Scientist: The target is a histidine kinase, with this sequence: MKIKIKTVSHEVEESADLYIHEKDEAVDRLVEYLEQDLFRTVTLLCQREEKICRVPSPEIYLIETVNEKQVVHTKEETYETNRRLYELERLLPSNFIRISKSVIMNIDKVRTYTPMLNGLMKVSMINSQVTYISRKYLKEVKDRILEVRHYE

The starting design is a 75-residue minibinder: SEIVERFWFILLDLGIGALDNASDKAALRRIRAEAQSYYAELEELERQGVLPREIRELKTVMTAMIRVAESLLAQ

Computed backbone of the complex, before any changes:
Amino acid sequence: MKIKIKTVSHEVEESADLYIHEKDEAVDRLVEYLEQDLFRTVTLLCQREEKICRVPSPEIYLIETVNEKQVVHTKEETYETNRRLYELERLLPSNFIRISKSVIMNIDKVRTYTPMLNGLMKVSMINSQVTYISRKYLKEVKDRILEVRHYE
Amino acid sequence: SEIVERFWFILLDLGIGALDNASDKAALRRIRAEAQSYYAELEELERQGVLPREIRELKTVMTAMIRVAESLLAQ
């Protein structure tokens, strides 16, 4: 299959035109993969209750180091991974941002940001989980959110 | 919603500004005035019925932002 790639401005909706000889089950899976943006998803191999689990990046809220282990938080469940936070930063999509020495946050899952007098930024996630952006990370977090979201 | 996301970024930016300028009274007064102006804008959106749950939550956090600025000014 011949592929052409053209970048468009962020104001233009991304699209694809497929020119195929026949629509079959393989083409239907490709169309679904494109429509659901699955090519932008990273899947982590994690553990829960002694089982290997596949955790897609859109389901992840927070990743935090607890007692030398990396805990992956989703909406209602937690998982563990042996990947270090610096490795996870490289593997995960750009909406995942390091917010402290011990936490990576998915900015798509944030509900609120609240400044604290102790110099931290409290973050409430849409599932009511709470985390904190440390002072050292505040500027980088702001710059990354501005970059990812294209605020005017 | 784009409106709600815009206000969350505004809150983040004001909060960072207040924490970075915790000893600068003039900067803190400007930040407080901006936050108060945004609060009035949120009240207007709420009167219009725009995303009322989300707007009420934004108002709550904007109030907290204003109080942090006031606490820093009192020091």

How does it sit on the target?

Colleague: All structures and effects on binding here are computed, with nothing measured. On binder helix 1, F9, L12 and I16 cover a largely hydrophobic patch that includes target M121, L138, I145 and L146. Binder E5 and D13 form salt bridges with target R149 and K142, respectively. Helix 3 follows the target stretch from R111 to L117.

Scientist: What does G15L, in helix 1, do?

Colleague: It is predicted to be strongly beneficial. Glycine only grazes target P115 and M121, whereas leucine packs against both and reaches L138. It probably fills a hydrophobic gap, and leucine also favors a helix more than glycine does. Nearby contacts shift: binder W8 replaces L12 against target Y113, binder L11 and I16 gain target P115 and K139, and binder S71 eases away from target L117. This candidate becomes the parent sequence, on which further edits are made.

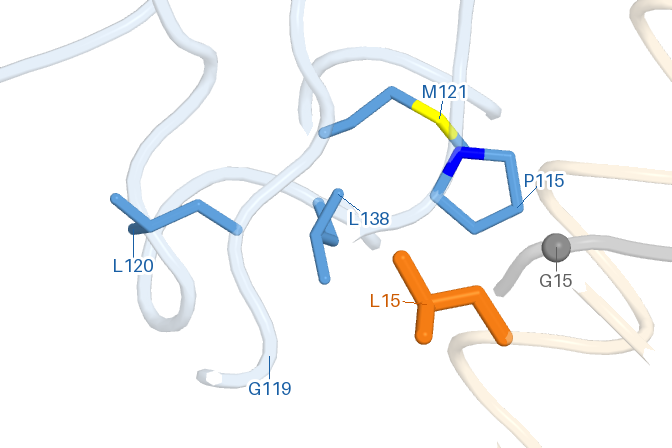
G15L beside target P115, G119, L120, M121 and L138, with the old side chain gray, the new one orange and target residues blue. Only one of the repeated predictions is pictured each time, with dashes for its possible hydrogen bonds; only those that persist from model to model count as bonds in the text.

Scientist: How about E5L/D13L/E57D, across helices 1 and 3?

Colleague: That is predicted to be strongly deleterious. The binder adopts a different pose, and the three positions lose their salt bridges to target R149, K142 and R111. Leucine cannot pair with a charge and aspartate has less reach than glutamate, so these acids may together help orient the binder. No single edit can be blamed, and the parent sequence stays.

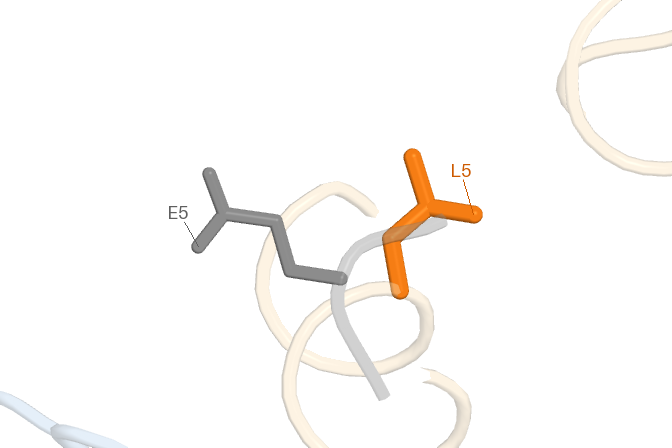
E5L, with the old binder laid onto the new pose and no target residue near enough to draw.

Scientist: And W8A/F9W in helix 1, combined with S71W in helix 3?

Colleague: This candidate is predicted to be highly deleterious and is dropped. In the parent sequence, W8 rests on target T112 and Y113, F9 on target K142 and L146, and S71 just brushes target L117. The candidate has no reliable placement, so contacts cannot show whether removing one ring or adding bulk elsewhere is responsible.

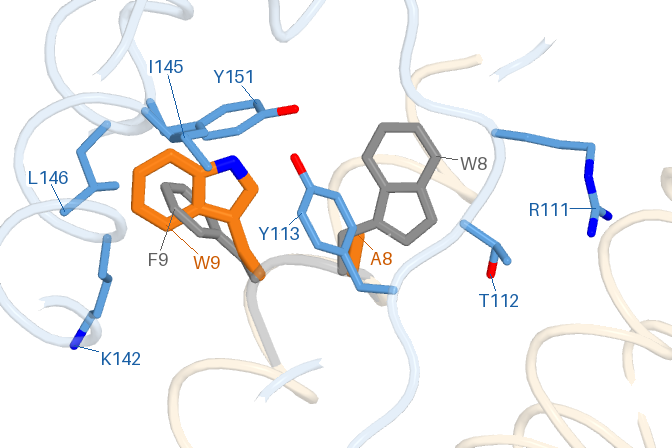
W8A/F9W laid onto the parent sequence's pose, with target R111, T112, Y113, K142, I145, L146 and Y151.

Scientist: What happens with L12H/V61I/V68M?

Colleague: A large deleterious effect is predicted, so the parent sequence stands. Binder L12 normally lies against target M121 and K142. On helix 3, V61 skims target residues 112 to 115, and V68 meets target P115 and L117. A polar histidine may suit the greasy site poorly, but the pose is uncertain and both valines also give way to larger residues.

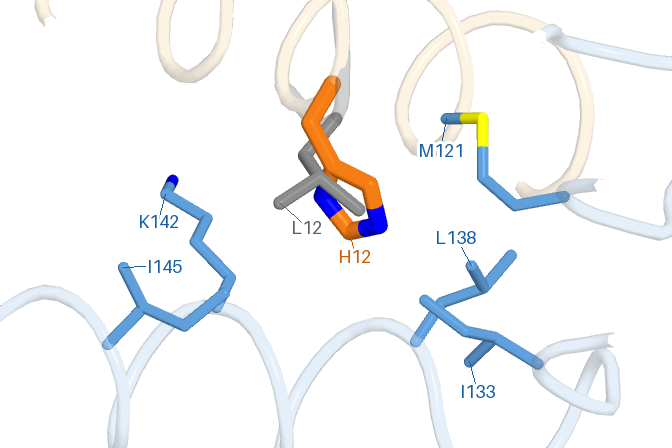
L12H laid onto the parent sequence's pose, with target M121, I133, L138, K142 and I145.

Scientist: What about E2R, near the binder's N-terminus?

Colleague: It is predicted to be neutral. Binder E2 touches target E11, an acid beside an acid. Arginine removes that pairing but finds no lasting partner, suggesting the repulsion costs little. The edit is not kept.

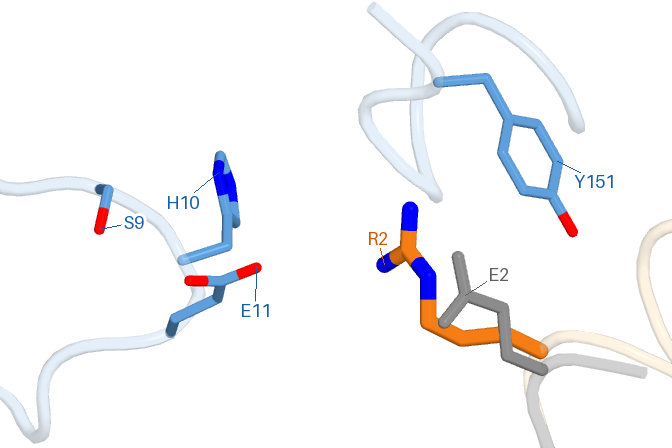
E2R with target S9, H10, E11 and Y151.

Scientist: How does V61S, in helix 3, fare?

Colleague: This edit is predicted to be beneficial. Where valine makes only glancing contact, serine hydrogen-bonds to target T114 and the backbone of Y113, while binder V68 gains packing against target M116. A small polar side chain may fit this strand's exposed polar groups better than a branched hydrophobic one. V61S joins G15L in the parent sequence.

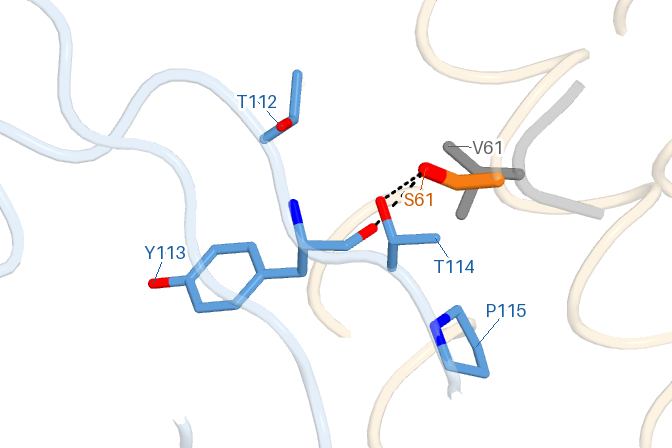
V61S with target T112, Y113, T114 and P115.

Scientist: What does E5D/R6E/S61A give?

Colleague: The combination is predicted to be neutral and is not adopted. Binder D5 keeps the salt bridge to target R149 but loses the hydrogen bonds to Y151, and position 6 gives up a faint contact with that tyrosine. Alanine at 61 loses serine's hydrogen bonds. Small size may therefore explain much of the V61S gain, although the accompanying edits could mask a cost.

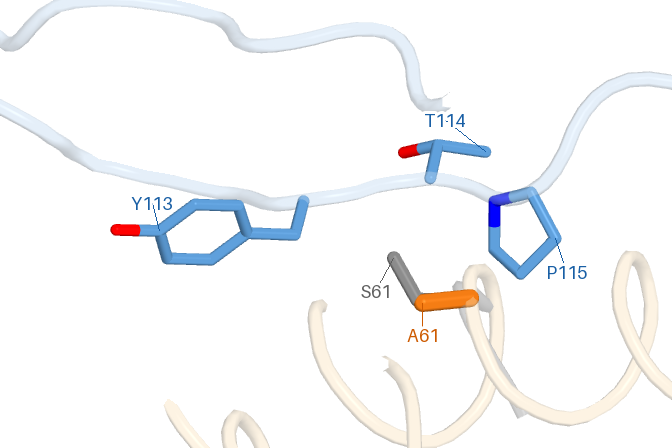
S61A with target Y113, T114 and P115.

Scientist: And L12P, within helix 1?

Colleague: Proline is predicted to be deleterious here. It still touches target M121 and K142 but loses V141. Binder F9 also loses its packing against target K142, and binder D20 its salt bridge to target K139. Proline lacks the amide hydrogen that helical bonding needs, so it plausibly disturbs the helix and its neighboring contacts. L12 stays.

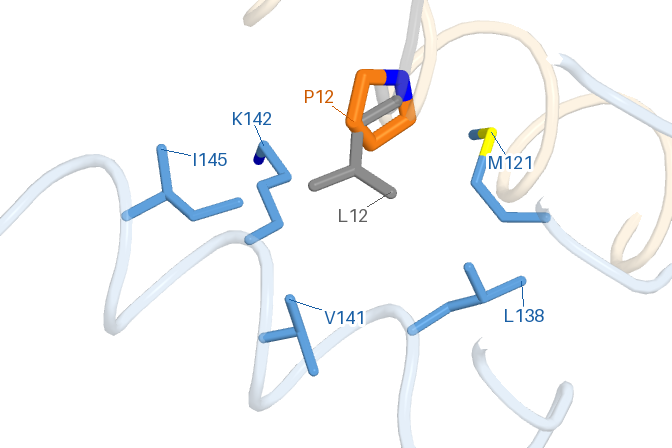
L12P with target M121, L138, V141, K142 and I145.

Scientist: What is the effect of E5Q, early in that helix?

Colleague: It is predicted to be neutral. Glutamine gives up the salt bridge to target R149 but still hydrogen-bonds to Y151 and packs against it. That charge pair seems dispensable on its own. The parent sequence keeps E5.

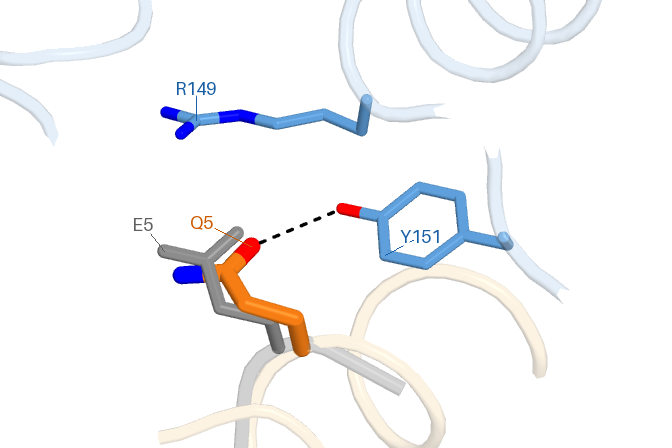
E5Q with target R149 and Y151.

Scientist: And E57D by itself?

Colleague: Alone, it is predicted to be neutral. The shorter acid still pairs with target R111 and leans on T112, so this edit by itself is unlikely to explain the result for E5L/D13L/E57D. Binder E57 is retained.

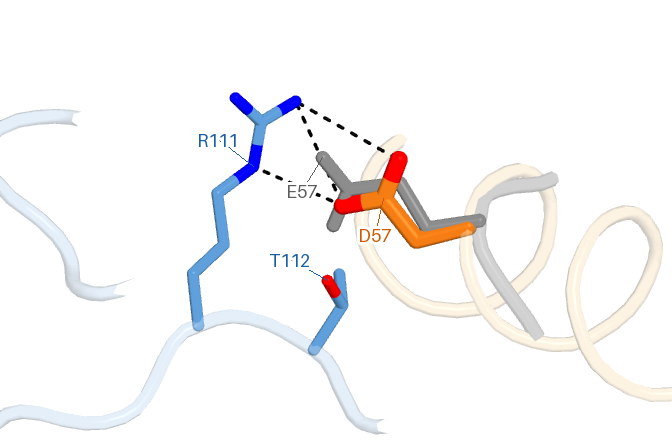
E57D with target R111 and T112.

Scientist: What about L19Q, further along helix 1?

Colleague: The predicted effect is neutral. Leucine packs against target G119 and R135, with a backbone hydrogen bond to R135. Glutamine loses the R135 contacts but stays against G119 and hydrogen-bonds to its backbone. It looks like an even trade, and it is not carried forward.

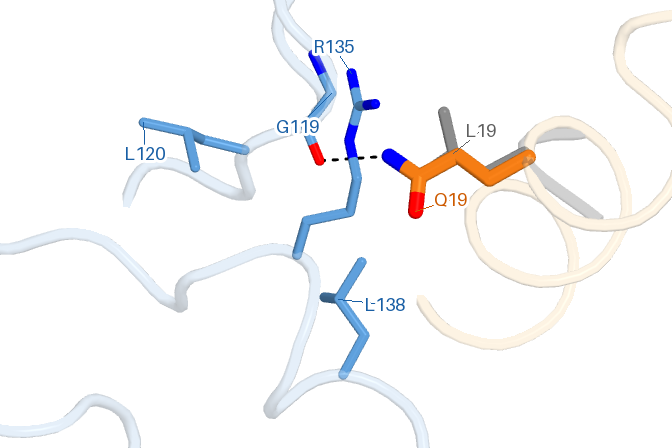
L19Q with target G119, L120, R135 and L138.

Scientist: How does R53M, in helix 3, compare?

Colleague: It is predicted to be neutral, leaving the parent sequence unchanged. Binder R53 only just reaches target R111, and methionine makes no persistent contact. The two positive charges are probably too loosely associated for removing one to matter.

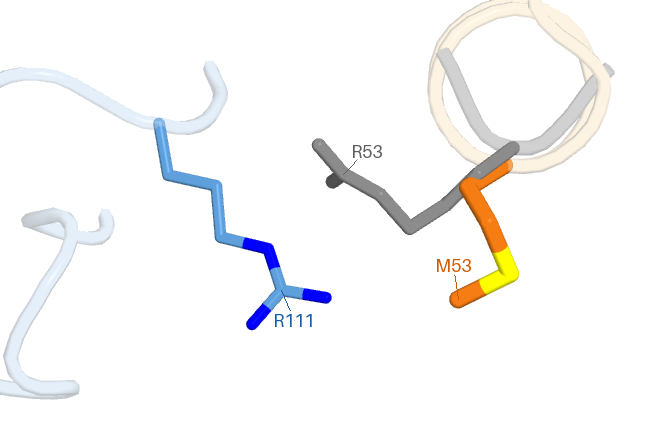
R53M with target R111.

Scientist: And V68L, toward the other end of helix 3?

Colleague: Leucine there is predicted to be neutral. Valine contacts target P115, M116 and L117, while leucine keeps only L117, and binder L15 loses its packing against target P115. The contacts do not explain why those losses carry no apparent cost. V68 remains.

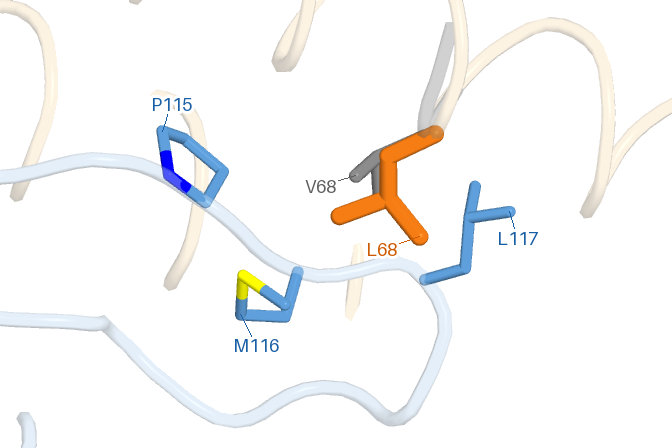
V68L with target P115, M116 and L117.

Scientist: What comes of W8H/F9I/L19N, all in helix 1?

Colleague: Together they are predicted to be beneficial. Binder H8 keeps target Y113 but lets go of T112. Binder I9 holds target K142, I145 and L146 while losing Y151. Binder N19 trades the contacts with target R135 for a hydrogen bond to the backbone of G119, which binder L15 now also touches. Smaller side chains may let the helix settle more closely, but no edit can be credited alone, and L19Q makes the same kind of hydrogen bond without a gain. All three enter the parent sequence.

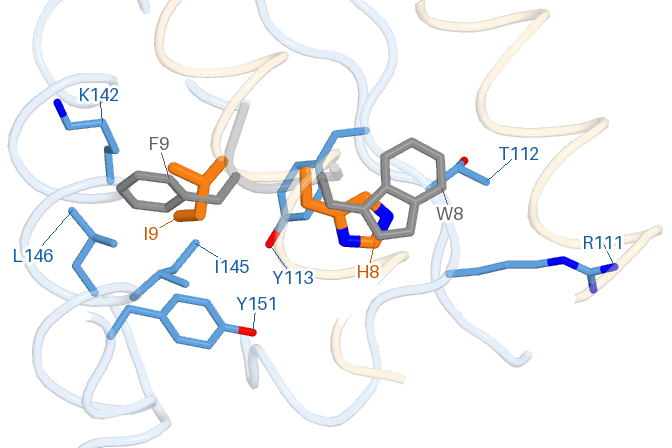
W8H/F9I with target R111, T112, Y113, K142, I145, L146 and Y151.

Scientist: What about L12E/E57H/M65V?

Colleague: That candidate is predicted to be strongly deleterious and is set aside. In the parent sequence, L12 meets target M121 and K142, E57 pairs with target R111, and M65 on helix 3 covers target P115. Burying a charge at 12 while removing the acid at 57 could be costly, but without a dependable pose that remains an inference.

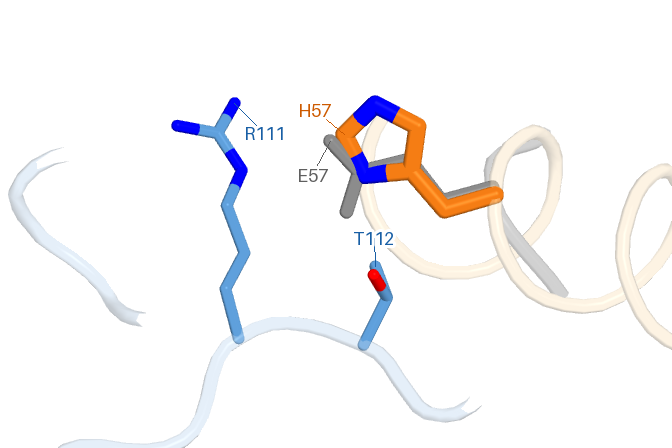
E57H laid onto the parent sequence's pose, with target R111 and T112.

Scientist: And I9E/E57H/M65W?

Colleague: It is predicted to be deleterious, so the parent sequence holds. Binder E9 gains a salt bridge to target R149 and keeps L146, but loses K142 and I145. Binder H57 touches target R111 and T112 without the salt bridge, and W65 still covers target P115. The new charge pair may not repay the lost packing and pairing, though the edits cannot be separated.

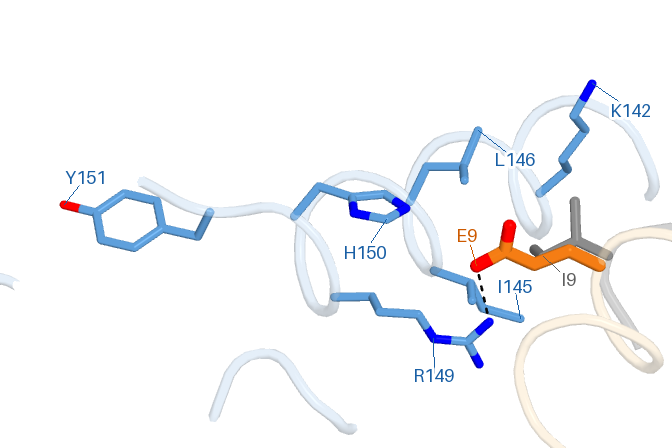
I9E with target K142, I145, L146, R149, H150 and Y151.

Scientist: Which design ranks highest overall?

Colleague: The one carrying W8H/F9I/G15L/L19N/V61S. Relative to the start, that set is predicted to be strongly beneficial, with a confidently modelled interface. Its sequence is: SEIVERFHIILLDLLIGANDNASDKAALRRIRAEAQSYYAELEELERQGVLPREIRELKTSMTAMIRVAESLLAQ

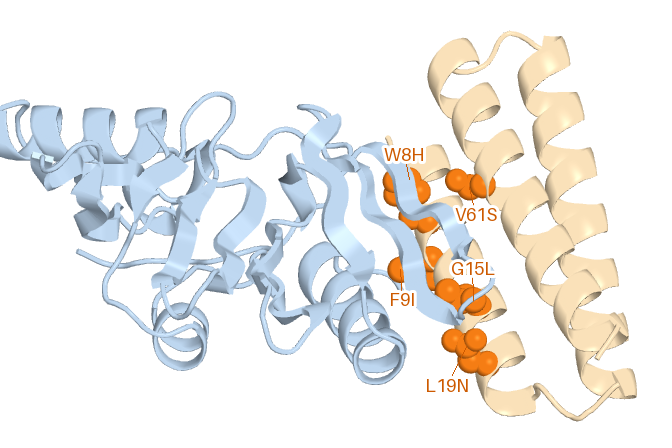
The whole final complex, with the target pale blue, the binder pale orange and side chains that differ from the start as orange spheres.

Scientist: So what does this target want from a binder?

Colleague: The predictions favor a hydrophobic face on helix 1, with I9, L12, L15 and I16 covering target P115, M121, L138, K142, I145 and L146. Leucine at 15 has the clearest individual support. Beside that face, H8 and N19 are favored in combination with I9. On helix 3, the predictions favor a small residue such as serine at 61, facing target Y113 and T114, while hydrophobic M65 and V68 cover the region around target P115.

Binder acids at 5, 13 and 57 complement target R149, K142 and R111, though glutamine at 5 or aspartate at 57 is tolerated. The predictions argue against proline at 12 and against stripping several of those acids at once. Less certainly, since the evidence comes from combined edits, they also disfavor polar or charged side chains at 9 and 12.